Interviewer: The target is a MarR family transcriptional regulator from Bacillota: MNELDLYRSLSRNNNLSKSEMNVVIYCYNEKHTSKEIASYLGWKSPNIARLLIAMFNKGLLTRQQLEDKKTYIYTTDNSSPLLELE

The starting nanobody, numbered sequentially along its chain, is: QVQLQESGGGLVQAGGSLRLSCAASGIILSSNVLAWYRQTPGKQRERIAIIDTDGRLYYVDSVKGRFTISRDDAKNTMYLQMNSLIPEDTAVYYCNLFRVTDDGNEHFWGRGTQVTVSS

Modelled complex:
């Protein structure tokens, strides 16, 4: 439930990359744009888009397109089989 | 529309092997996240093996080296090869397909197959 428990769970039992793990933690119970996630990781925009699309396709994230038809917000999908939550 | 059907469960002696199958209709397995789960009475369902959309395999520690998840795309069927079985592996085993869409993600479940490992 809390951030420390999440970090410990992800560190023990998964093959997520360091970047994937950081995105999962950052978007856990929060919604963030790709720009916010890039800023959190210290990444440039083109690289973050590839990572987030890949994570979405693997079911680690859900996304919702905002009204501008350009911006996606991402959140961690707690029901994903790739997460060891609950 | 979407149906998942497990088979191959049964009673087996400790140290033995079983192969579980999950046949799918109404959906193609190869483009989705696939998993095996198991559940003992009174406990939450535990995911134990996963194939992701890139074909990467993941296992919980309790089954690593003993269980192998695989997929036959031509038969639209997923498998769980279970070797070196121990009584703690006794459970109902479920196949799961996790479909990713822009409208959200969805689990599809089979009905389960019982595996019983005697000492």
């Amino acid at each position: 439930m809390n951030e420390l428990d999440l970090y410990r769970s992800l560190s023990r039992n998964n093959n997520l990359s360091k970047s994937e793990m950081n995105v999962v933690i950052y978007c856990y119970n929060e919604k963030h744009t790709s720009k916010e996630i890039a800023s959190y990781l210290g990444w440039k925009s083109p690289n973050i888009a590839r990572l987030l699309i890949a994570m979405f396709n693997k079911g680690l994230l859900t996304r919702q397109q905002l009204e501008d038809k350009k911006t996606y917000i991402y959140t961690t999908d707690n029901s994903s089989p790739l997460l060891e939550l609950e | 529309q979407v149906q998942l059907q497990e088979s191959g469960g049964g009673l087996v002696q400790a140290g033995g092997s079983l192969r579980l199958s999950c046949a799918a209709s109404g959906i193609i397995l190869s483009s989705n996240v696939l998993a095996w789960y198991r559940q003992t009475p009174g406990k939450q369902r535990e995911r134990i093996a996963i194939i992701d959309t890139d074909g990467r395999l993941y296992y919980v520690d309790s089954v690593k080296g003993r269980f192998t998840i695989s997929r036959d795309d031509a038969k639209n069927t997923m498998y769980l090869q279970m070797n070196s079985l121990i009584p703690e592996d006794t459970a109902v085993y479920y196949c799961n397909l996790f479909r990713v869409t822009d409208d959200g993600n969805e689990h599809f479940w089979g009905r389960g197959t019982q595996v019983t490992v005697s000492s």

Designer: All structures and binding changes here are computed predictions, and none is confirmed by measurement.

Interviewer: What happens with Y58R in CDR2 and F98W in CDR3?

Designer: The mutant is predicted to bind worse. The binder's Tyr58 rests against the target's Asn15 and Leu82, and Phe98 against its Gly59, Ser80 and Pro81. With both replaced, no reliable pose emerges, so neither can be singled out. The starting design stays.

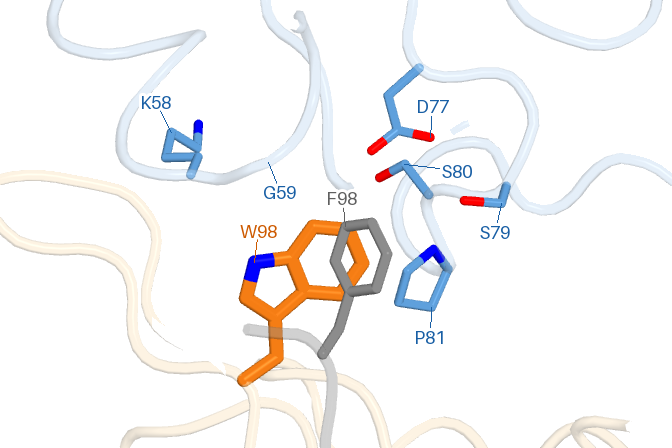
F98W near the target's Gly59, Ser80 and Pro81, with the old side chain gray, the new one orange and target residues blue. Each close-up shows one of several predicted models, with close polar atoms joined by dashes; the text counts only contacts that most of the models share.

Interviewer: What about T53L and D54Y in CDR2?

Designer: Computed binding goes down, and the pair is dropped. Thr53 only grazes the target's Asn57 and Lys58, and Asp54 grazes that same lysine. Larger side chains may fit poorly here, but the mutant's placement is too uncertain to tell.

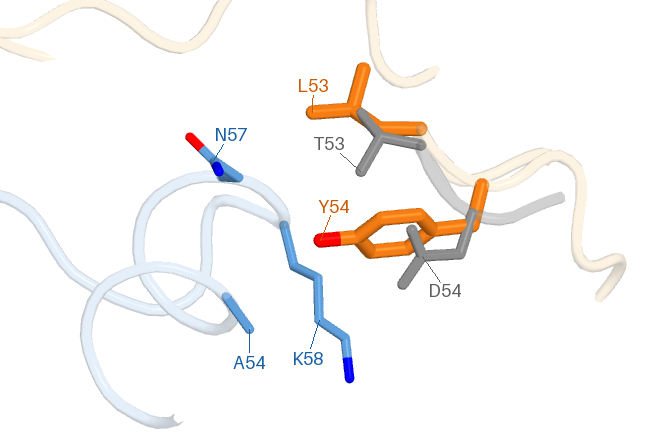
T53L and D54Y beside the target's Asn57 and Lys58.

Interviewer: And F98L with D102G, both in CDR3?

Designer: This underperforms the starting design in silico and is set aside. It gives up the ring against the target's Pro81 and the salt bridge from Asp102 to the target's Arg63. Either loss could matter, and there is no dependable pose to examine.

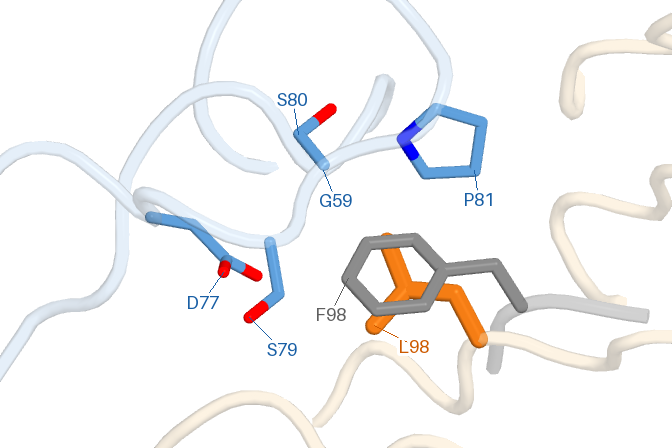
F98L with the target's Gly59, Ser80 and Pro81.

Interviewer: How do V100I and T101M fare in that loop?

Designer: They are expected to help, making this the best design so far. Val100 lies against the target's Phe56 and Asn57, and the longer isoleucine also reaches Gly59, plausibly filling the space better. Met101, like the threonine, only brushes Phe56. The binder's Asp103 also gains a backbone-to-backbone hydrogen bond with the target's Arg63.

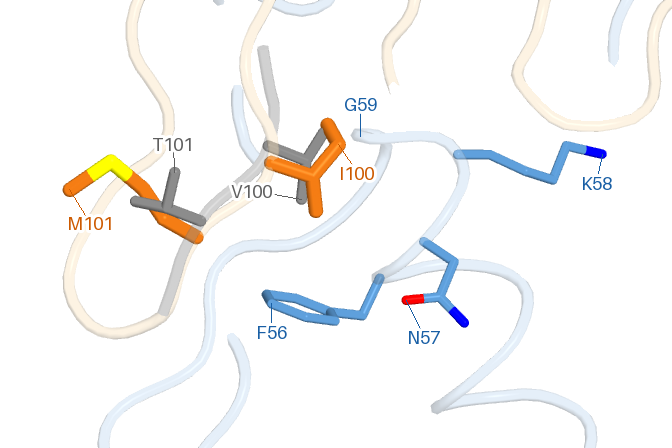
V100I and T101M near the target's Phe56, Asn57 and Gly59.

Interviewer: What do I50V and R56K do in CDR2?

Designer: Computed binding goes up, and both are kept. Val50 retains isoleucine's contact with the target's Pro81 but loses Leu82. The binder's Arg56 sits near the target's positive Lys58, whereas Lys56 has no stable contact, which may ease repulsion. Framework Arg47 gains a salt bridge to the target's Glu84, and Ile100 takes over from Val33 in touching the target's Lys58.

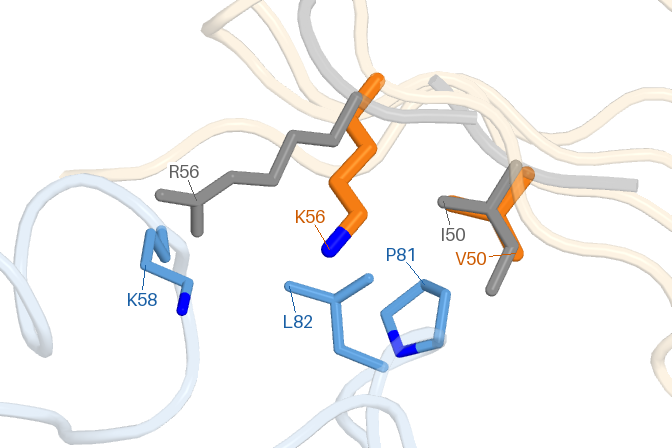
I50V and R56K with the target's Lys58, Pro81 and Leu82.

Interviewer: What about F98Y and M101S in CDR3?

Designer: This mutant outperforms the best design so far in silico and replaces it. Tyrosine keeps a ring against the target's Ser80 and Pro81, trades Gly59 for Asp77 and Ser79, and hydrogen-bonds to Asp77. That bond is a plausible cause, since Ser101 still only skims the target's Phe56. The binder's Lys56 also meets the target's Asn15, though several contacts go, including Asp103's backbone bond.

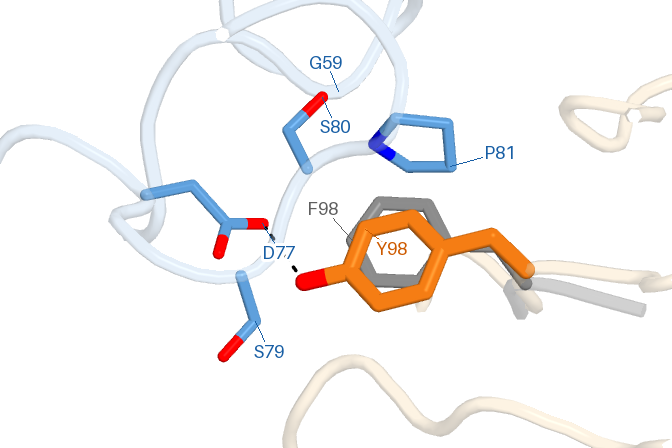
F98Y among the target's Asp77, Ser79, Ser80 and Pro81.

Interviewer: Suppose the replacements are Y98L and H107S, also in CDR3?

Designer: Computed binding falls sharply, so neither is kept. Tyr98 and His107 both touch the target's Pro81, and they hydrogen-bond to its Asp77 and Ser79 backbone, respectively. Removing both rings probably strips this patch of support, although the mutant cannot be placed with confidence.

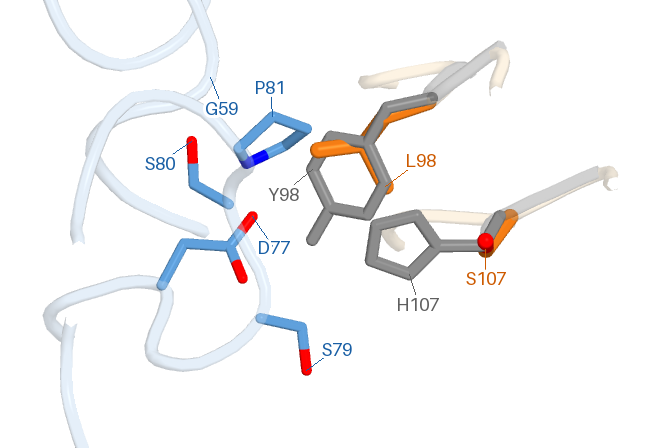
Y98L laid onto the earlier design's pose, near the target's Asp77 and Pro81.

Interviewer: And Y58L with Y98W?

Designer: They are expected to hurt badly and are discarded. Leucine replaces the ring against the target's Asn15 and Leu82. Tryptophan is aromatic, but it is bulkier than Tyr98 and lacks the hydroxyl for the target's Asp77. No trustworthy pose shows which change matters more.

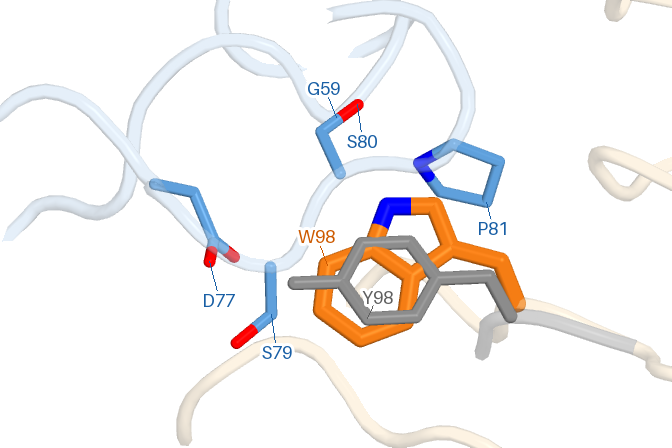
Y98W beside the target's Asp77, Ser80 and Pro81.

Interviewer: What comes of T53G and Y98N?

Designer: This one is predicted to bind far worse, with no settled pose, and is dropped. By now Thr53 hydrogen-bonds to the backbone of the target's Asn57 and touches its Lys58, and glycine removes that side chain. Asn98 is polar, but probably too short to cover Pro81 and reach Asp77 on the target.

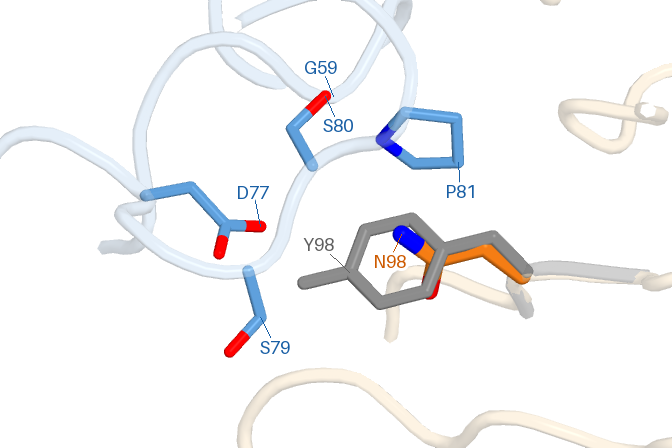
Y98N laid onto the earlier design's pose, near the target's Asp77 and Pro81.

Interviewer: How about V50N and Y98G?

Designer: The pair underperforms heavily in silico and is not adopted. Val50 now touches the target's Pro81 and Leu82, a nonpolar surface that should suit asparagine poorly, while Gly98 offers neither ring nor hydroxyl. These are inferences, as the binding arrangement is uncertain.

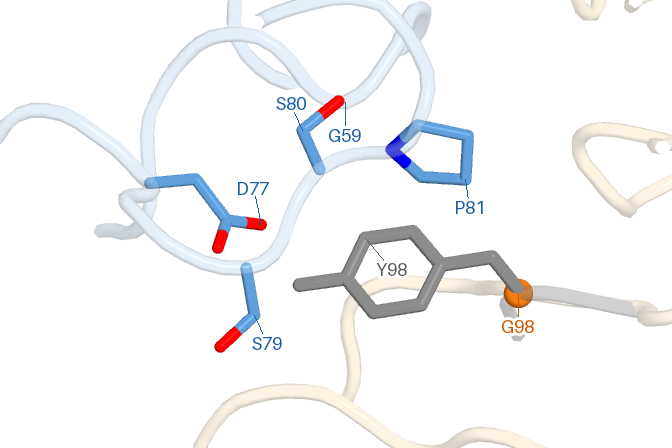
Y98G laid onto the earlier design's pose, with the target's Asp77, Ser80 and Pro81.

Interviewer: What happens with L57A and Y58D in CDR2?

Designer: The mutant is predicted to bind better and becomes the best design so far. The binder's Leu57 hardly meets the target's Asn15, and its Tyr58 leans on Asn15 and Leu82. Afterwards, Ala57 hydrogen-bonds through its backbone to the target's Asn14, and Asp58 bonds to Asn14's backbone. The binder's Asp52 gains a bond to Asn15, and Ala35 reaches the target's Pro81. Smaller side chains may let CDR2 settle against this polar loop, outweighing losses such as Thr53's hydrogen bond.

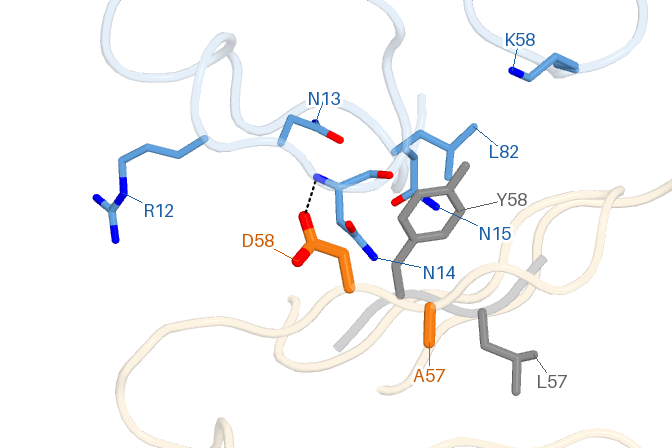
L57A and Y58D beside the target's Asn14, Asn15 and Leu82.

Interviewer: And Y98V with I100D in CDR3?

Designer: Computed binding drops steeply, and both are rejected. Valine cannot supply tyrosine's bond to the target's Asp77. Ile100 lies along the target's Asn57, Lys58 and Gly59, where aspartate may be costly to bury despite the nearby lysine. The prediction offers no firm pose to check this against.

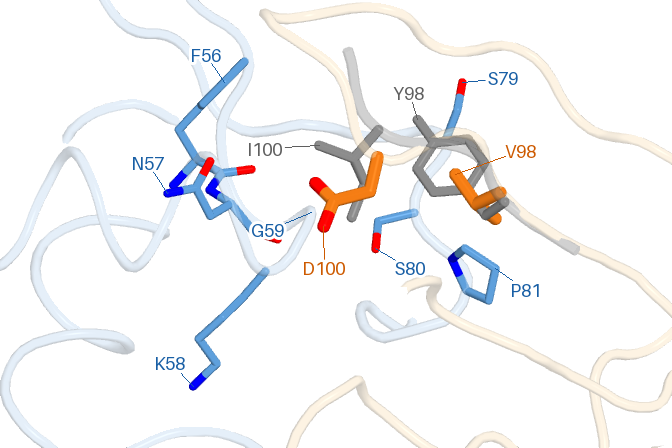
I100D and Y98V laid onto the earlier design's pose, near the target's Asn57, Gly59 and Pro81.

Interviewer: What about V33D in CDR1 and T53E in CDR2?

Designer: They are expected to hurt a great deal, so the design stays unchanged. Val33 now sits against the target's Pro81 and Leu82, while Thr53 just skirts its Asn57 and Lys58. A charge on the nonpolar patch is a likely problem, but the replacements come together and yield no convincing pose.

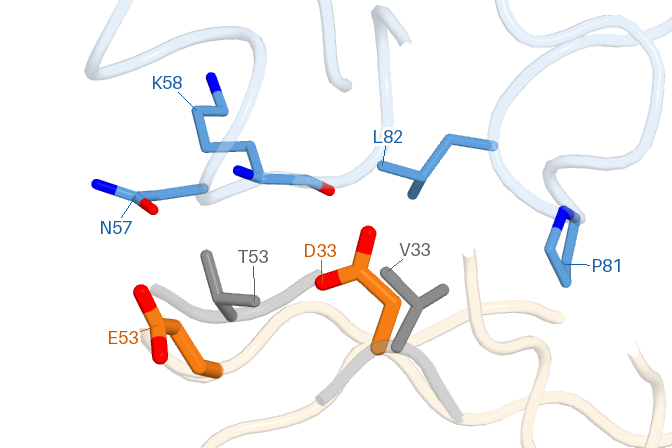
V33D and T53E laid onto the earlier design's pose, with the target's Asn57, Lys58, Pro81 and Leu82.

Interviewer: How do S31G in CDR1 and D102E in CDR3 turn out?

Designer: Computed binding rises, and both carry forward. Gly31, like serine, is only marginally in touch with the target's Asn57. Glu102 keeps aspartate's salt bridge to the target's Arg63 and its contact with Phe56. Elsewhere, Arg47 gains contact with the target's Pro81, and Asp52 sits less snugly against its Asn15. Glutamate's extra reach may help, but the contacts do not clearly explain the gain.

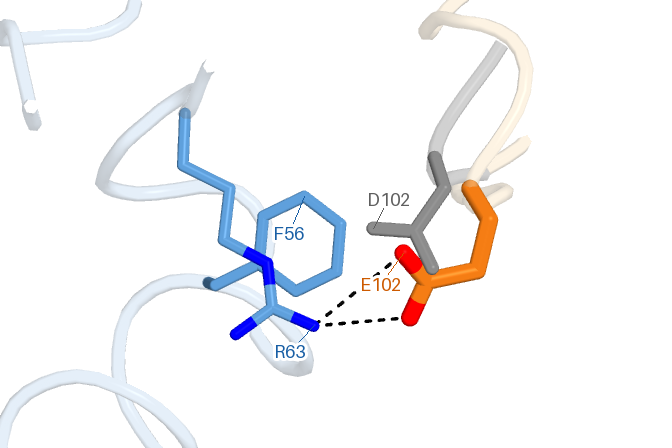
D102E with the target's Phe56 and Arg63.

Interviewer: What of T53A and Y98L?

Designer: Much worse binding is predicted, and neither stays. Thr53 has only glancing contact with the target's Asn57 and Lys58, so suspicion falls on losing Tyr98's ring and its bond to the target's Asp77. That fits the other Leu98 mutants, which also lack a credible pose.

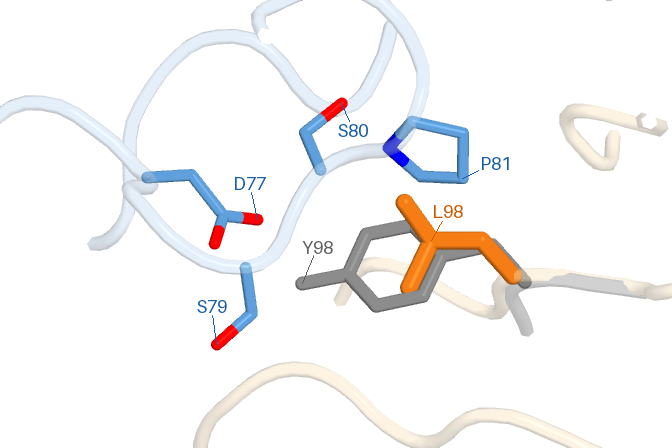
Y98L laid onto the earlier design's pose, beside the target's Asp77, Ser79, Ser80 and Pro81.

Interviewer: And D52G in CDR2 with I100R in CDR3?

Designer: This underperforms by a wide margin in silico and is dropped. Gly52 loses aspartate's bond to the target's Asn15 and most of its contact with Leu82, and the binder's Lys56 lets go of the target's Asn14. Arg100 bonds to the backbone of the target's Phe56 and still touches Gly59, but gives up isoleucine's contacts with Asn57 and Lys58. The new bond apparently cannot make up for the losses.

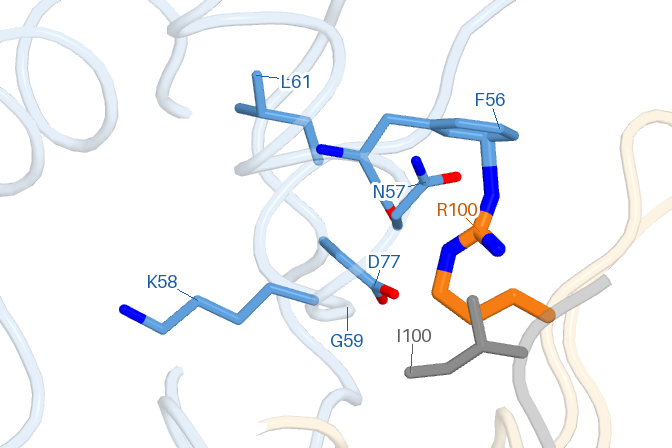
I100R near the target's Phe56, Asn57, Lys58 and Gly59.

Interviewer: What happens with G31R and Y98H?

Designer: Computed binding goes down a long way, so neither is retained. Arg31 loses glycine's faint contact with the target's Asn57. Yet His98 still hydrogen-bonds to the target's Asp77 and touches Ser79, Ser80 and Pro81, though it lies less closely against Asp77. Other CDR3 residues even gain contacts, so the contacts do not explain a drop this large.

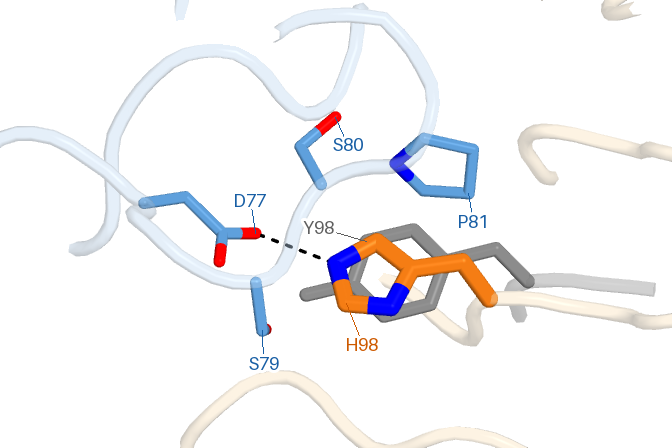
Y98H with the target's Asp77, Ser79, Ser80 and Pro81.

Interviewer: And V50P with D52G in CDR2?

Designer: Computed binding is about unchanged, and the best design so far stands. Pro50 preserves valine's contacts with the target's Pro81 and Leu82. Gly52 again loses the Asn15 bond, while Arg47 gains a salt bridge to the target's Glu84 and His107 a bond to its Ser79. This points toward I100R as the cause of the earlier drop with D52G, unless proline compensates here.

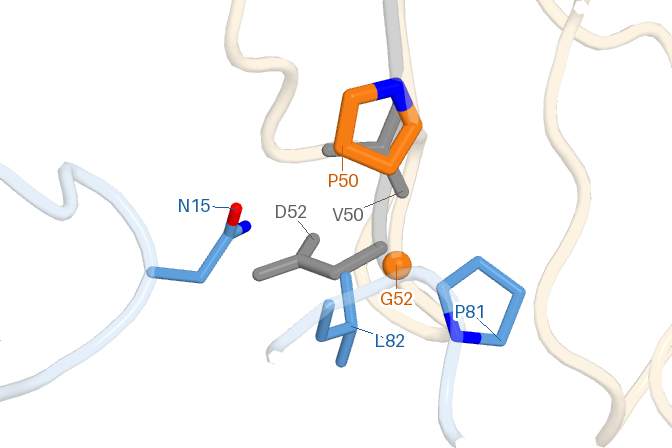
V50P and D52G beside the target's Asn15, Pro81 and Leu82.

Interviewer: Which design is best overall?

Designer: The one carrying S31G, I50V, R56K, L57A, Y58D, F98Y, V100I, T101S and D102E. It is predicted to bind far better than the start, with a confidently modelled interface: QVQLQESGGGLVQAGGSLRLSCAASGIILSGNVLAWYRQTPGKQRERIAVIDTDGKADYVDSVKGRFTISRDDAKNTMYLQMNSLIPEDTAVYYCNLYRISEDGNEHFWGRGTQVTVSS

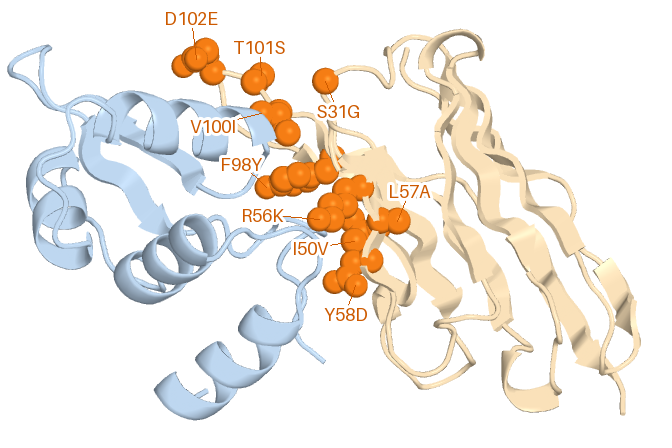
The final complex, with the target pale blue, the binder pale orange and side chains that differ from the start as orange spheres.

Interviewer: What does this target want from a binder?

Designer: The predictions favor nonpolar cover for the target's Pro81 and Leu82, with polar partners around it. The binder's Val33, Ala35 and Val50 supply that cover. Tyrosine at binder position 98 lays a ring against Pro81 and hydrogen-bonds to the target's Asp77, supported by Asn105 at Asp77 and His107 at the Ser79 backbone.

Further along CDR3, they favor isoleucine at 100, against the target's Asn57 to Gly59, and an acidic side chain at 102 for its Arg63. In CDR2, small Ala57 and polar Asp58 suit the target's Asn14, with Lys56 and Asp52 adding bonds to that loop, although Asp52 may be dispensable. Framework Tyr37 and Arg47 meet the target's Glu84.

The predictions argue against replacing Tyr98, even with another aromatic, and against charge at binder positions 33 or 100 or asparagine at 50. Every mutant changes two residues, so these preferences for individual positions remain inferences.